Biochemist: The target is an autophagy-related protein: MNPVTHFKVICEKADRTDIPTIDKKKYLVPSDLTVGQFVYVIRKRIKLAPEKAIFIFVDEILPPTAALMSAIYEEHKDEDNFLYVSYSGENTFGQKGWVELPSDA

The starting antibody Fv, numbered sequentially along each chain, is: VH: EVQLVQSGAEVKKPGASVKVSCKASGYTFPNLEIHWVRQAPGQGLEWIGGISPDNGNTKYRQKFQGRVTMTADTSTSTVYMELSSLRSEDTAVYYCARMEDIDGPIRILDPDHVWGQGTLVTVSS VL: DVQVTQSPSSLSASVGDRVTITCRSSQSISDQDGISFLSWYLHKPGKAPQLLIYEASSRASGVPDRFSGSGSGTDFTLTISSLQPEDFATYYCMQHYSAPLTFGQGTKVEIK

Backbone model:
Amino acid sequence: MNPVTHFKVICEKADRTDIPTIDKKKYLVPSDLTVGQFVYVIRKRIKLAPEKAIFIFVDEILPPTAALMSAIYEEHKDEDNFLYVSYSGENTFGQKGWVELPSDA
Amino acid sequence: EVQLVQSGAEVKKPGASVKVSCKASGYTFPNLEIHWVRQAPGQGLEWIGGISPDNGNTKYRQKFQGRVTMTADTSTSTVYMELSSLRSEDTAVYYCARMEDIDGPIRILDPDHVWGQGTLVTVSS
Amino acid sequence: DVQVTQSPSSLSASVGDRVTITCRSSQSISDQDGISFLSWYLHKPGKAPQLLIYEASSRASGVPDRFSGSGSGTDFTLTISSLQPEDFATYYCMQHYSAPLTFGQGTKVEIK
């Protein structure tokens, strides 16, 4: 059994998505939290309807939901000791998130 | 602006119950824990318990276990604290507050704390 | 349960004085990375408590820079570098490492 530690995360909306903006960006995340559990917290904080999808990205990569946030932190933390995380309603990072056009097909 | 507005002062007899309300505004109510703290005359601050409004989970200080019930009504953005079997030593000002989160998967690094104005509960015969 | 104990219980000071208040916990309230689960509050009669310091040393929004916090593990300090007239109040430390949340007994800062 390992003692729980905490690490610092900044979580922000990806620029081009229409998903709601989060009200608090800076977090202390416990070492035993999974990516999926973190996503669940973000869903609650932005009041995302249960039928809407949300994805998180680290360095433009979509981490597996079963991965530990602490493992992501150790690999991807910034020099300022924060892990920077983006969220989006789409599973592709960047420009595709806002270019989706309606299809009448 | 974030606000917590509490119900008015109460005068109760020993053995009665009191239910204090705390209405939240200016933020996304279910997202943050609400805690109850009291101060008896001439005494310090005493934590009573807390509630997570999104799932209704509660934690109570052991001395209040069995006498205190906290509930949340998300449709009105209101939490309630009910204290039963009142004694004269329960005379105090009761505060609701957004304080440090202690029940939940993550904690906010730079918290935005807000306290209600306080509710005086007087227990006398 | 984690107990926290403040010292002194009261003090008298003049405007402009440097004031130091200590808080000691019965066990470490810092995690292995040094994050401390300790907050400092200011409380005046008839008013709600006001957060001054969180995470032992981080100043809350809108709190003047004359307030500073330090310490880790079991020993913590609040310092007011130059006491102002509005600073005469009772100060509390609070741990939130684990439930139940516990407050120190308070330190009353009175005008000399």
């Amino acid at each position: 059994m390992n003692p729980v530690t905490h690490f610092k995360v900044i979580c922000e909306k990806a620029d081009r998505t229409d998903i709601p903006t989060i009200d608090k960006k800076k977090y202390l995340v416990p070492s035993d939290l999974t990516v999926g559990q973190f996503v669940y917290v973000i869903r609650k904080r932005i009041k995302l309807a249960p039928e809407k999808a949300i994805f998180i990205f680290v360095d433009e990569i979509l981490p597996p939901t079963a991965a530990l946030m602490s493992a992501i932190y150790e690999e991807h933390k910034d020099e300022d000791n924060f892990l920077y995380v983006s969220y989006s309603g789409e599973n592709t990072f960047g420009q595709k998130g806002w270019v989706e056009l309606p299809s009448d097909a | 602006e974030v606000q917590l507005v509490q119900s008015g002062a109460e005068v109760k007899k020993p053995g009665a119950s009191v239910k204090v309300s705390c209405k939240a505004s200016g933020y996304t109510f279910p997202n943050l824990e609400i805690h109850w703290v009291r101060q008896a005359p001439g005494q310090g601050l005493e934590w009573i318990g807390g509630i997570s409004p999104d799932n209704g989970n509660t934690k109570y200080r052991q001395k209040f276990q069995g006498r205190v019930t906290m509930t949340a009504d998300t449709s009105t953005s209101t939490v309630y604290m009910e204290l039963s079997s009142l004694r004269s030593e329960d005379t105090a000002v009761y505060y609701c507050a957004r304080m440090e989160d202690i029940d939940g998967p993550i904690r906010i690094l730079d918290p935005d704390h807000v306290w209600g104005q306080g509710t005086l509960v007087t227990v006398s015969s | 349960d984690v107990q926290v104990t403040q010292s002194p219980s009261s003090l008298s000071a003049s405007v402009g004085d440097r004031v130091t208040i200590t808080c000691r916990s019965s066990q470490s309230i810092s995690d292995q990375d040094g994050i401390s689960f300790l907050s400092w509050y200011l409380h005046k009669p008839g008013k709600a408590p006001q957060l001054l310091i969180y995470e032992a040393s981080s100043r809350a929004s809108g709190v003047p820079d004359r307030f500073s916090g330090s310490g880790s593990g079991t020993d913590f300090t609040l310092t007011i570098s130059s006491l102002q007239p509005e600073d005469f109040a009772t100060y509390y430390c609070m741990q939130h490492y684990s439930a139940p949340l516990t407050f120190g007994q308070g330190t009353k800062v009175e005008i000399k």

Structural biologist: All structures and outcomes here are computed rather than measured, with each change judged by its predicted interface.

Biochemist: What happens with VL glutamine 32 to glycine plus VL aspartate 33 to glycine?

Structural biologist: The modelled interface improves, and this candidate becomes the parent for further changes. In CDR-L1, Gln32 rests against target Pro3 and Thr5, while Asp33 grazes target Thr5 and His6. Both glycines merely brush Thr5, so contacts don't explain the gain. Added loop flexibility might, though neither change can be credited alone.

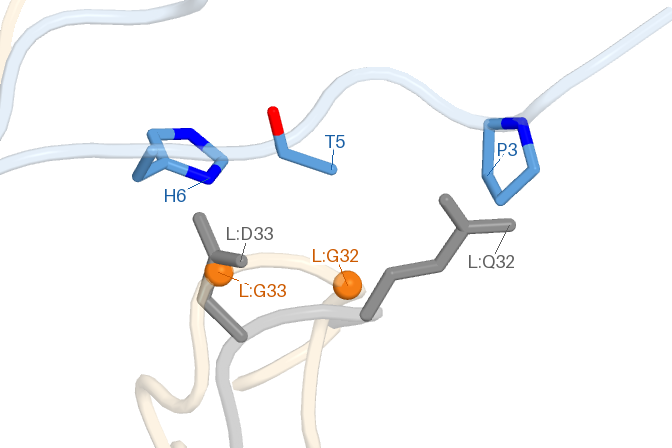
VL glutamine 32 and aspartate 33 to glycine near target Pro3, Thr5 and His6, with old side chains gray, new residues orange and target residues blue. These views use one predicted model apiece and draw its polar contacts as dashes; the text goes by what most predictions agree on, which may be fewer bonds.

Biochemist: And VH asparagine 31 to phenylalanine?

Structural biologist: Predicted binding is reduced. Asn31, in CDR-H1, lies against Arg45 on a target helix and hydrogen-bonds with it. Phenylalanine contacts target Lys44 and Arg45, and VH Thr28 gains contact with target Lys47, but this apparently cannot replace the lost hydrogen bonds.

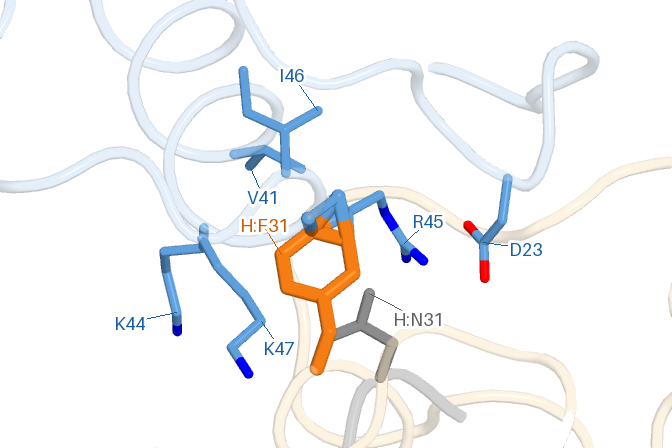
VH asparagine 31 to phenylalanine, with target Lys44, Arg45 and Lys47.

Biochemist: What about VH isoleucine 106 to phenylalanine, in CDR-H3?

Structural biologist: The modelled interface deteriorates sharply. Isoleucine sits on a hydrophobic patch of target Tyr27, Val29 and Val41. The ring keeps these and reaches target Pro30, Leu33 and Phe38 too. The added contacts don't account for the loss; perhaps the ring crowds the patch.

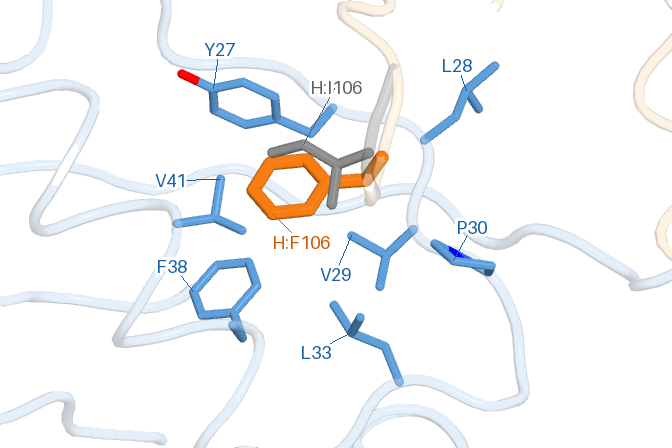
VH isoleucine 106 to phenylalanine, with target Tyr27, Val29, Phe38 and Val41.

Biochemist: How does VH arginine 107 to phenylalanine fare alongside VL isoleucine 35 to threonine?

Structural biologist: Predicted binding is essentially unchanged, so the parent stays. VH Phe107 keeps arginine's backbone hydrogen bond to Leu28 on a target strand, and adds packing against target His6 and Leu28. VL residue 35 touches Leu28 either way. The changes could be neutral or could cancel.

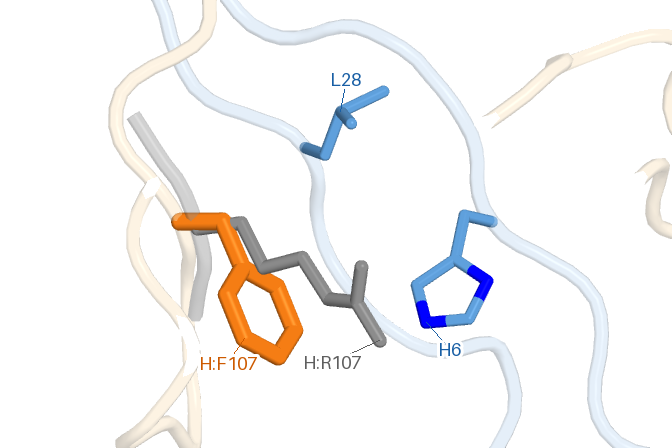
VH arginine 107 to phenylalanine, with target His6 and Leu28.

Biochemist: And VL glycine 32 to serine?

Structural biologist: The modelled interface deteriorates. Both residues only skim target Thr5, so contacts offer no explanation. Glycine may permit a loop shape that serine disfavors.

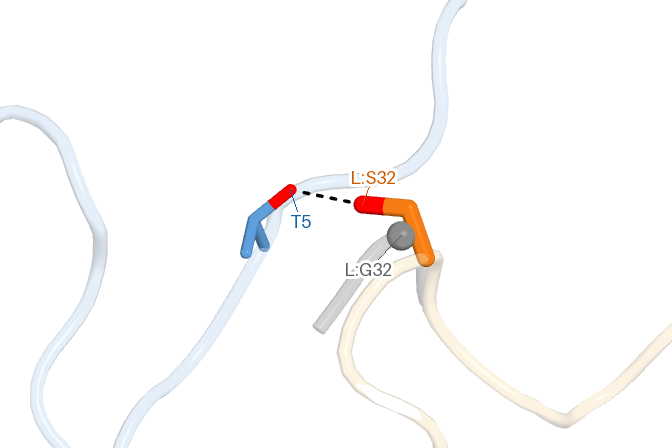
VL glycine 32 to serine, beside target Thr5.

Biochemist: What comes of VH asparagine 31 to serine with VH aspartate 110 to lysine?

Structural biologist: Predicted binding is greatly reduced. VH Ser31 keeps only the hydrogen bond from its own backbone to target Arg45. VH Asp110 lies against target Lys26, where lysine brings two positive charges together. Both lost bonding and repulsion may contribute.

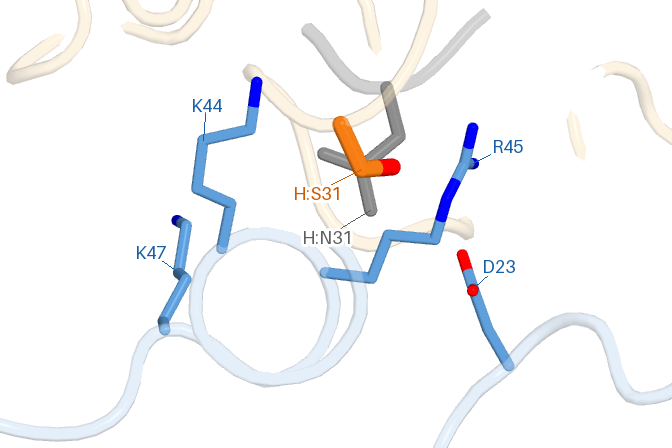
VH asparagine 31 to serine, with target Asp23, Arg45 and Lys47.

Biochemist: And VH arginine 107 to threonine with VL aspartate 31 to threonine?

Structural biologist: The modelled interface deteriorates severely, and the binder's placement is too uncertain to describe new contacts. In the parent, VH Arg107 pairs with the backbone of target Leu28, while VL Asp31 touches target Thr5 and hydrogen-bonds to target His6. Disturbing either site could be responsible.

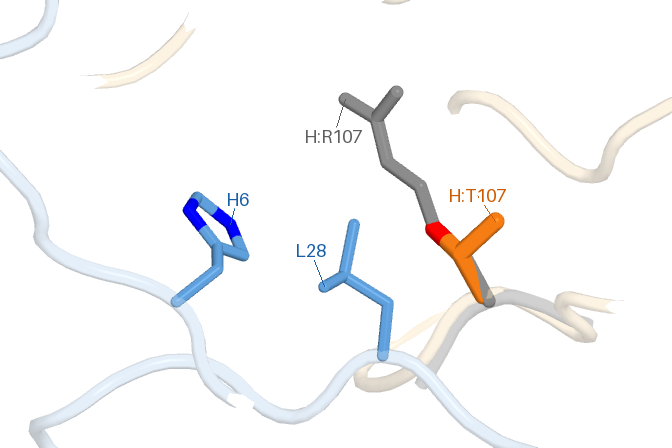
VH arginine 107 to threonine, with target His6 and Leu28.

Biochemist: What about VH asparagine 31 to tyrosine plus VH isoleucine 108 to tryptophan?

Structural biologist: Predicted binding is much reduced. Tyrosine spreads over target Lys44, Arg45 and Lys47 but loses asparagine's hydrogen bond to the Arg45 backbone. Tryptophan retains isoleucine's contacts with target Lys24 and Tyr27 and adds Arg45. The missing bond or the extra bulk could be at fault.

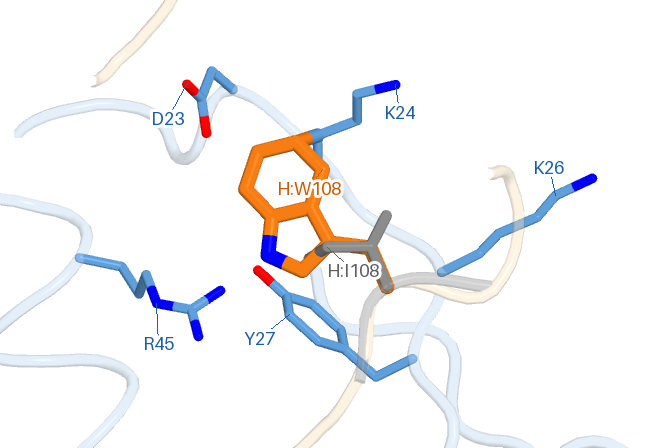
VH isoleucine 108 to tryptophan, with target Lys24, Tyr27 and Arg45.

Biochemist: How about VH leucine 109 to tyrosine?

Structural biologist: The modelled interface deteriorates. Both residues nestle among target Lys8, Lys26, Tyr27, Leu28 and Phe82 and pair with the Lys26 backbone. Elsewhere, VH Asn31 loses its bond to the target Arg45 backbone, and VH Asp54 its salt bridge to target Lys44. Accommodating the ring may strain the wider fit.

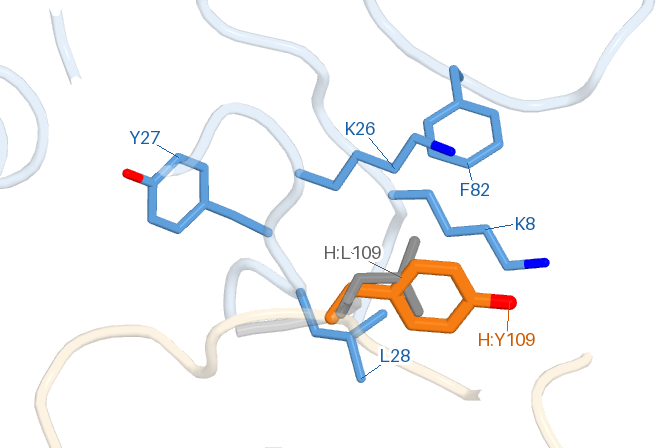
VH leucine 109 to tyrosine, with target Lys8, Lys26 and Phe82.

Biochemist: And VH asparagine 31 to aspartate?

Structural biologist: Predicted binding is reduced. Despite its similar shape, aspartate loses the hydrogen bonds and packing with target Arg45. It also puts a negative charge near target Asp23, which probably repels it.

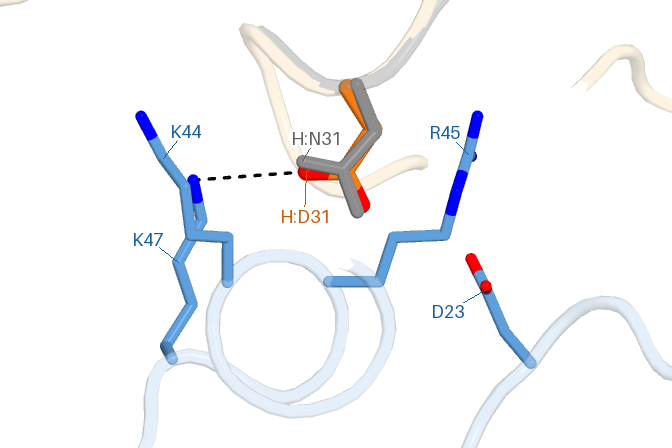
VH asparagine 31 to aspartate, with target Asp23 and Arg45.

Biochemist: What follows from VH aspartate 54 to isoleucine with VH leucine 109 to asparagine?

Structural biologist: The modelled interface deteriorates markedly. In CDR-H2, isoleucine replaces a salt bridge to target Lys44 with simple packing. VH Asn109 keeps the backbone pairing but no longer reaches target Lys8 or Phe82. Either loss could matter.

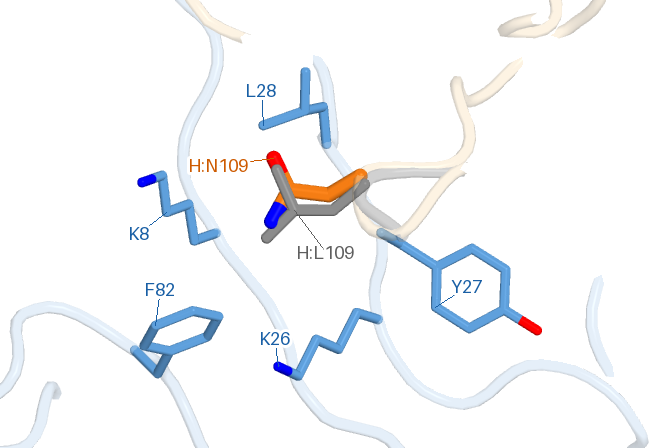
VH leucine 109 to asparagine, with target Lys8, Lys26 and Phe82.

Biochemist: And VH leucine 109 to glutamine alone?

Structural biologist: Predicted binding is reduced. The backbone bond to target Lys26 survives, but packing against target Lys8, Tyr27 and Phe82 disappears. This site, lined by aromatic rings and lysine chains, seems to prefer leucine's moderate size and nonpolar surface.

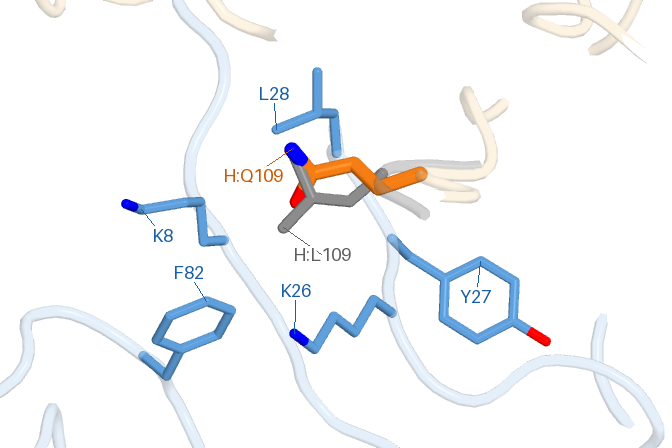
VH leucine 109 to glutamine, with target Lys8, Tyr27 and Phe82.

Biochemist: What does VH leucine 32 to tyrosine do?

Structural biologist: Predicted binding is improved, making this the new parent. Leucine, in CDR-H1, hardly reaches target Arg45. Tyrosine lies against target loop residues Asp23 and Lys24 and hydrogen-bonds to Asp23, while VH Ile106 gains contact with target Phe38. A hydroxyl-bearing ring plausibly suits this charged loop by offering both packing and a hydrogen-bond donor.

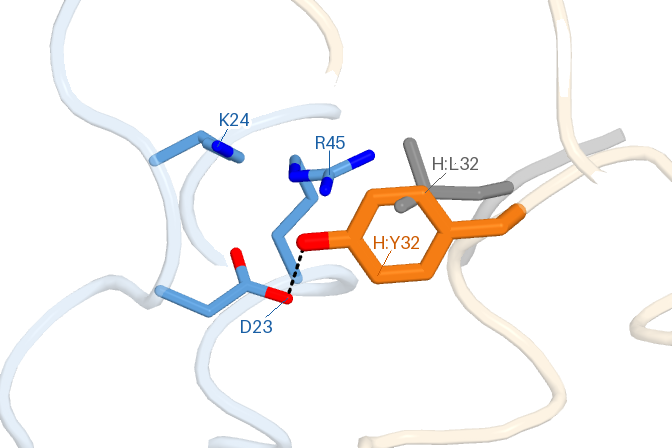
VH leucine 32 to tyrosine, with target Asp23, Lys24 and Arg45.

Biochemist: And VH arginine 107 to tyrosine with VL glycine 33 to alanine?

Structural biologist: The modelled interface improves, and both changes enter the parent. Tyrosine keeps the backbone bond to target Leu28 and adds packing there, while alanine settles against target Thr5, which glycine only grazes. VH Asn31 gains a hydrogen bond to target Lys47, though VL Ile35 loses contact with target Lys8. Closer packing may explain the gain, but neither change is isolated.

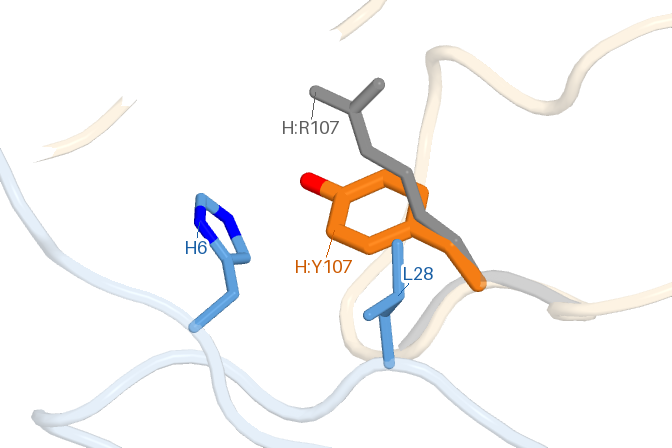
VH arginine 107 to tyrosine, with target His6 and Leu28.

Biochemist: What about VH isoleucine 108 to aspartate plus VH leucine 109 to phenylalanine?

Structural biologist: Predicted binding is sharply reduced. Aspartate trades packing against target Lys24 and Tyr27 for a salt bridge to Lys24. Phenylalanine occupies leucine's site but loses the backbone bond to target Lys26, and VH Asn31 loses hydrogen bonds too. The new charge pairs, including VH Asp110 with target Lys26, apparently cannot compensate.

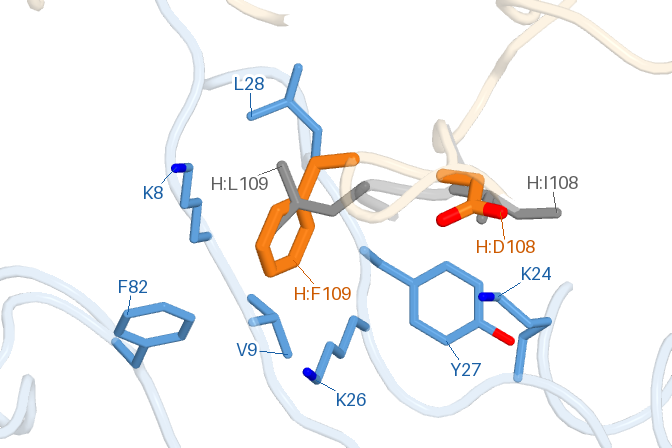
VH isoleucine 108 to aspartate and leucine 109 to phenylalanine, with target Lys24, Lys26, Tyr27 and Phe82.

Biochemist: And VH threonine 28 to asparagine with VH proline 105 to phenylalanine?

Structural biologist: The modelled interface deteriorates greatly, and the binder shifts. VH Pro105 touches target Val41, whereas phenylalanine lands among target Lys8, Lys26, Tyr27, Leu28 and Phe82, the parent's site for VH Leu109. VH residue 28 moves from skimming target Asp23 and Lys47 to skimming Thr5. The ring may compete for leucine's site, though the paired changes leave that uncertain.

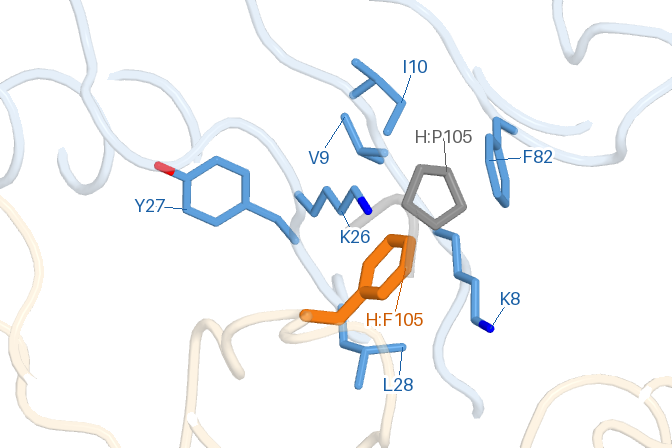
VH proline 105 to phenylalanine near target Lys8, Tyr27 and Phe82, with the parent overlaid on the new pose.

Biochemist: Which candidate comes out best overall?

Structural biologist: The one carrying VH Tyr32 and Tyr107 with VL Gly32 and Ala33. Its predicted binding is greatly improved over the start, and its interface is modelled with confidence: VH: EVQLVQSGAEVKKPGASVKVSCKASGYTFPNYEIHWVRQAPGQGLEWIGGISPDNGNTKYRQKFQGRVTMTADTSTSTVYMELSSLRSEDTAVYYCARMEDIDGPIYILDPDHVWGQGTLVTVSS VL: DVQVTQSPSSLSASVGDRVTITCRSSQSISDGAGISFLSWYLHKPGKAPQLLIYEASSRASGVPDRFSGSGSGTDFTLTISSLQPEDFATYYCMQHYSAPLTFGQGTKVEIK

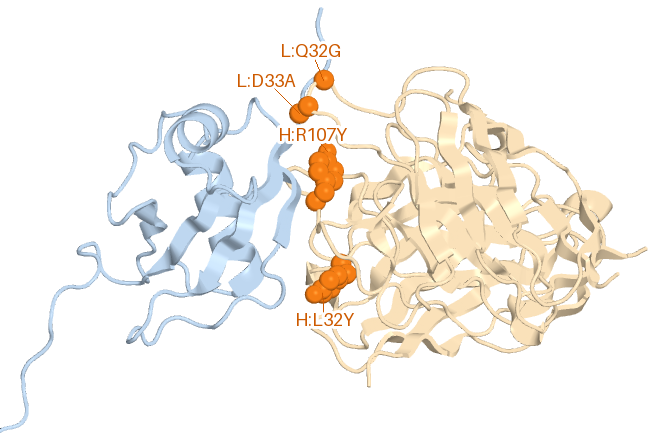
The whole final complex, with the target pale blue, the binder pale orange and side chains differing from the start as orange spheres.

Biochemist: So what does this target want from a binder?

Structural biologist: The predictions favor a CDR-H3 that pairs with the target's strand, VH residues 107 and 109 bonding to the backbones of target Leu28 and Lys26. Around that pairing they favor moderately sized nonpolar side chains: VH Pro105 and Ile106 by target Val41, VH Ile108 on target Tyr27, and VH Leu109 reaching target Phe82. VH position 107 accommodates a ring.

At the edges, they favor neutral hydrogen-bonding residues in CDR-H1, with Asn31 facing target Arg45 and Tyr32 facing target Asp23. In CDR-L1, the preferred design keeps Asp31 bonded to target His6, followed by glycine and alanine.

They disfavor aromatic replacements at VH 31, 106 and 109 and a polar amide at VH 109, and suggest avoiding like charges beside target Asp23 or Lys26. Rings at VH 105 and 108 are also suspect, though seen only in paired changes. Touching more of the target does not by itself improve predicted binding.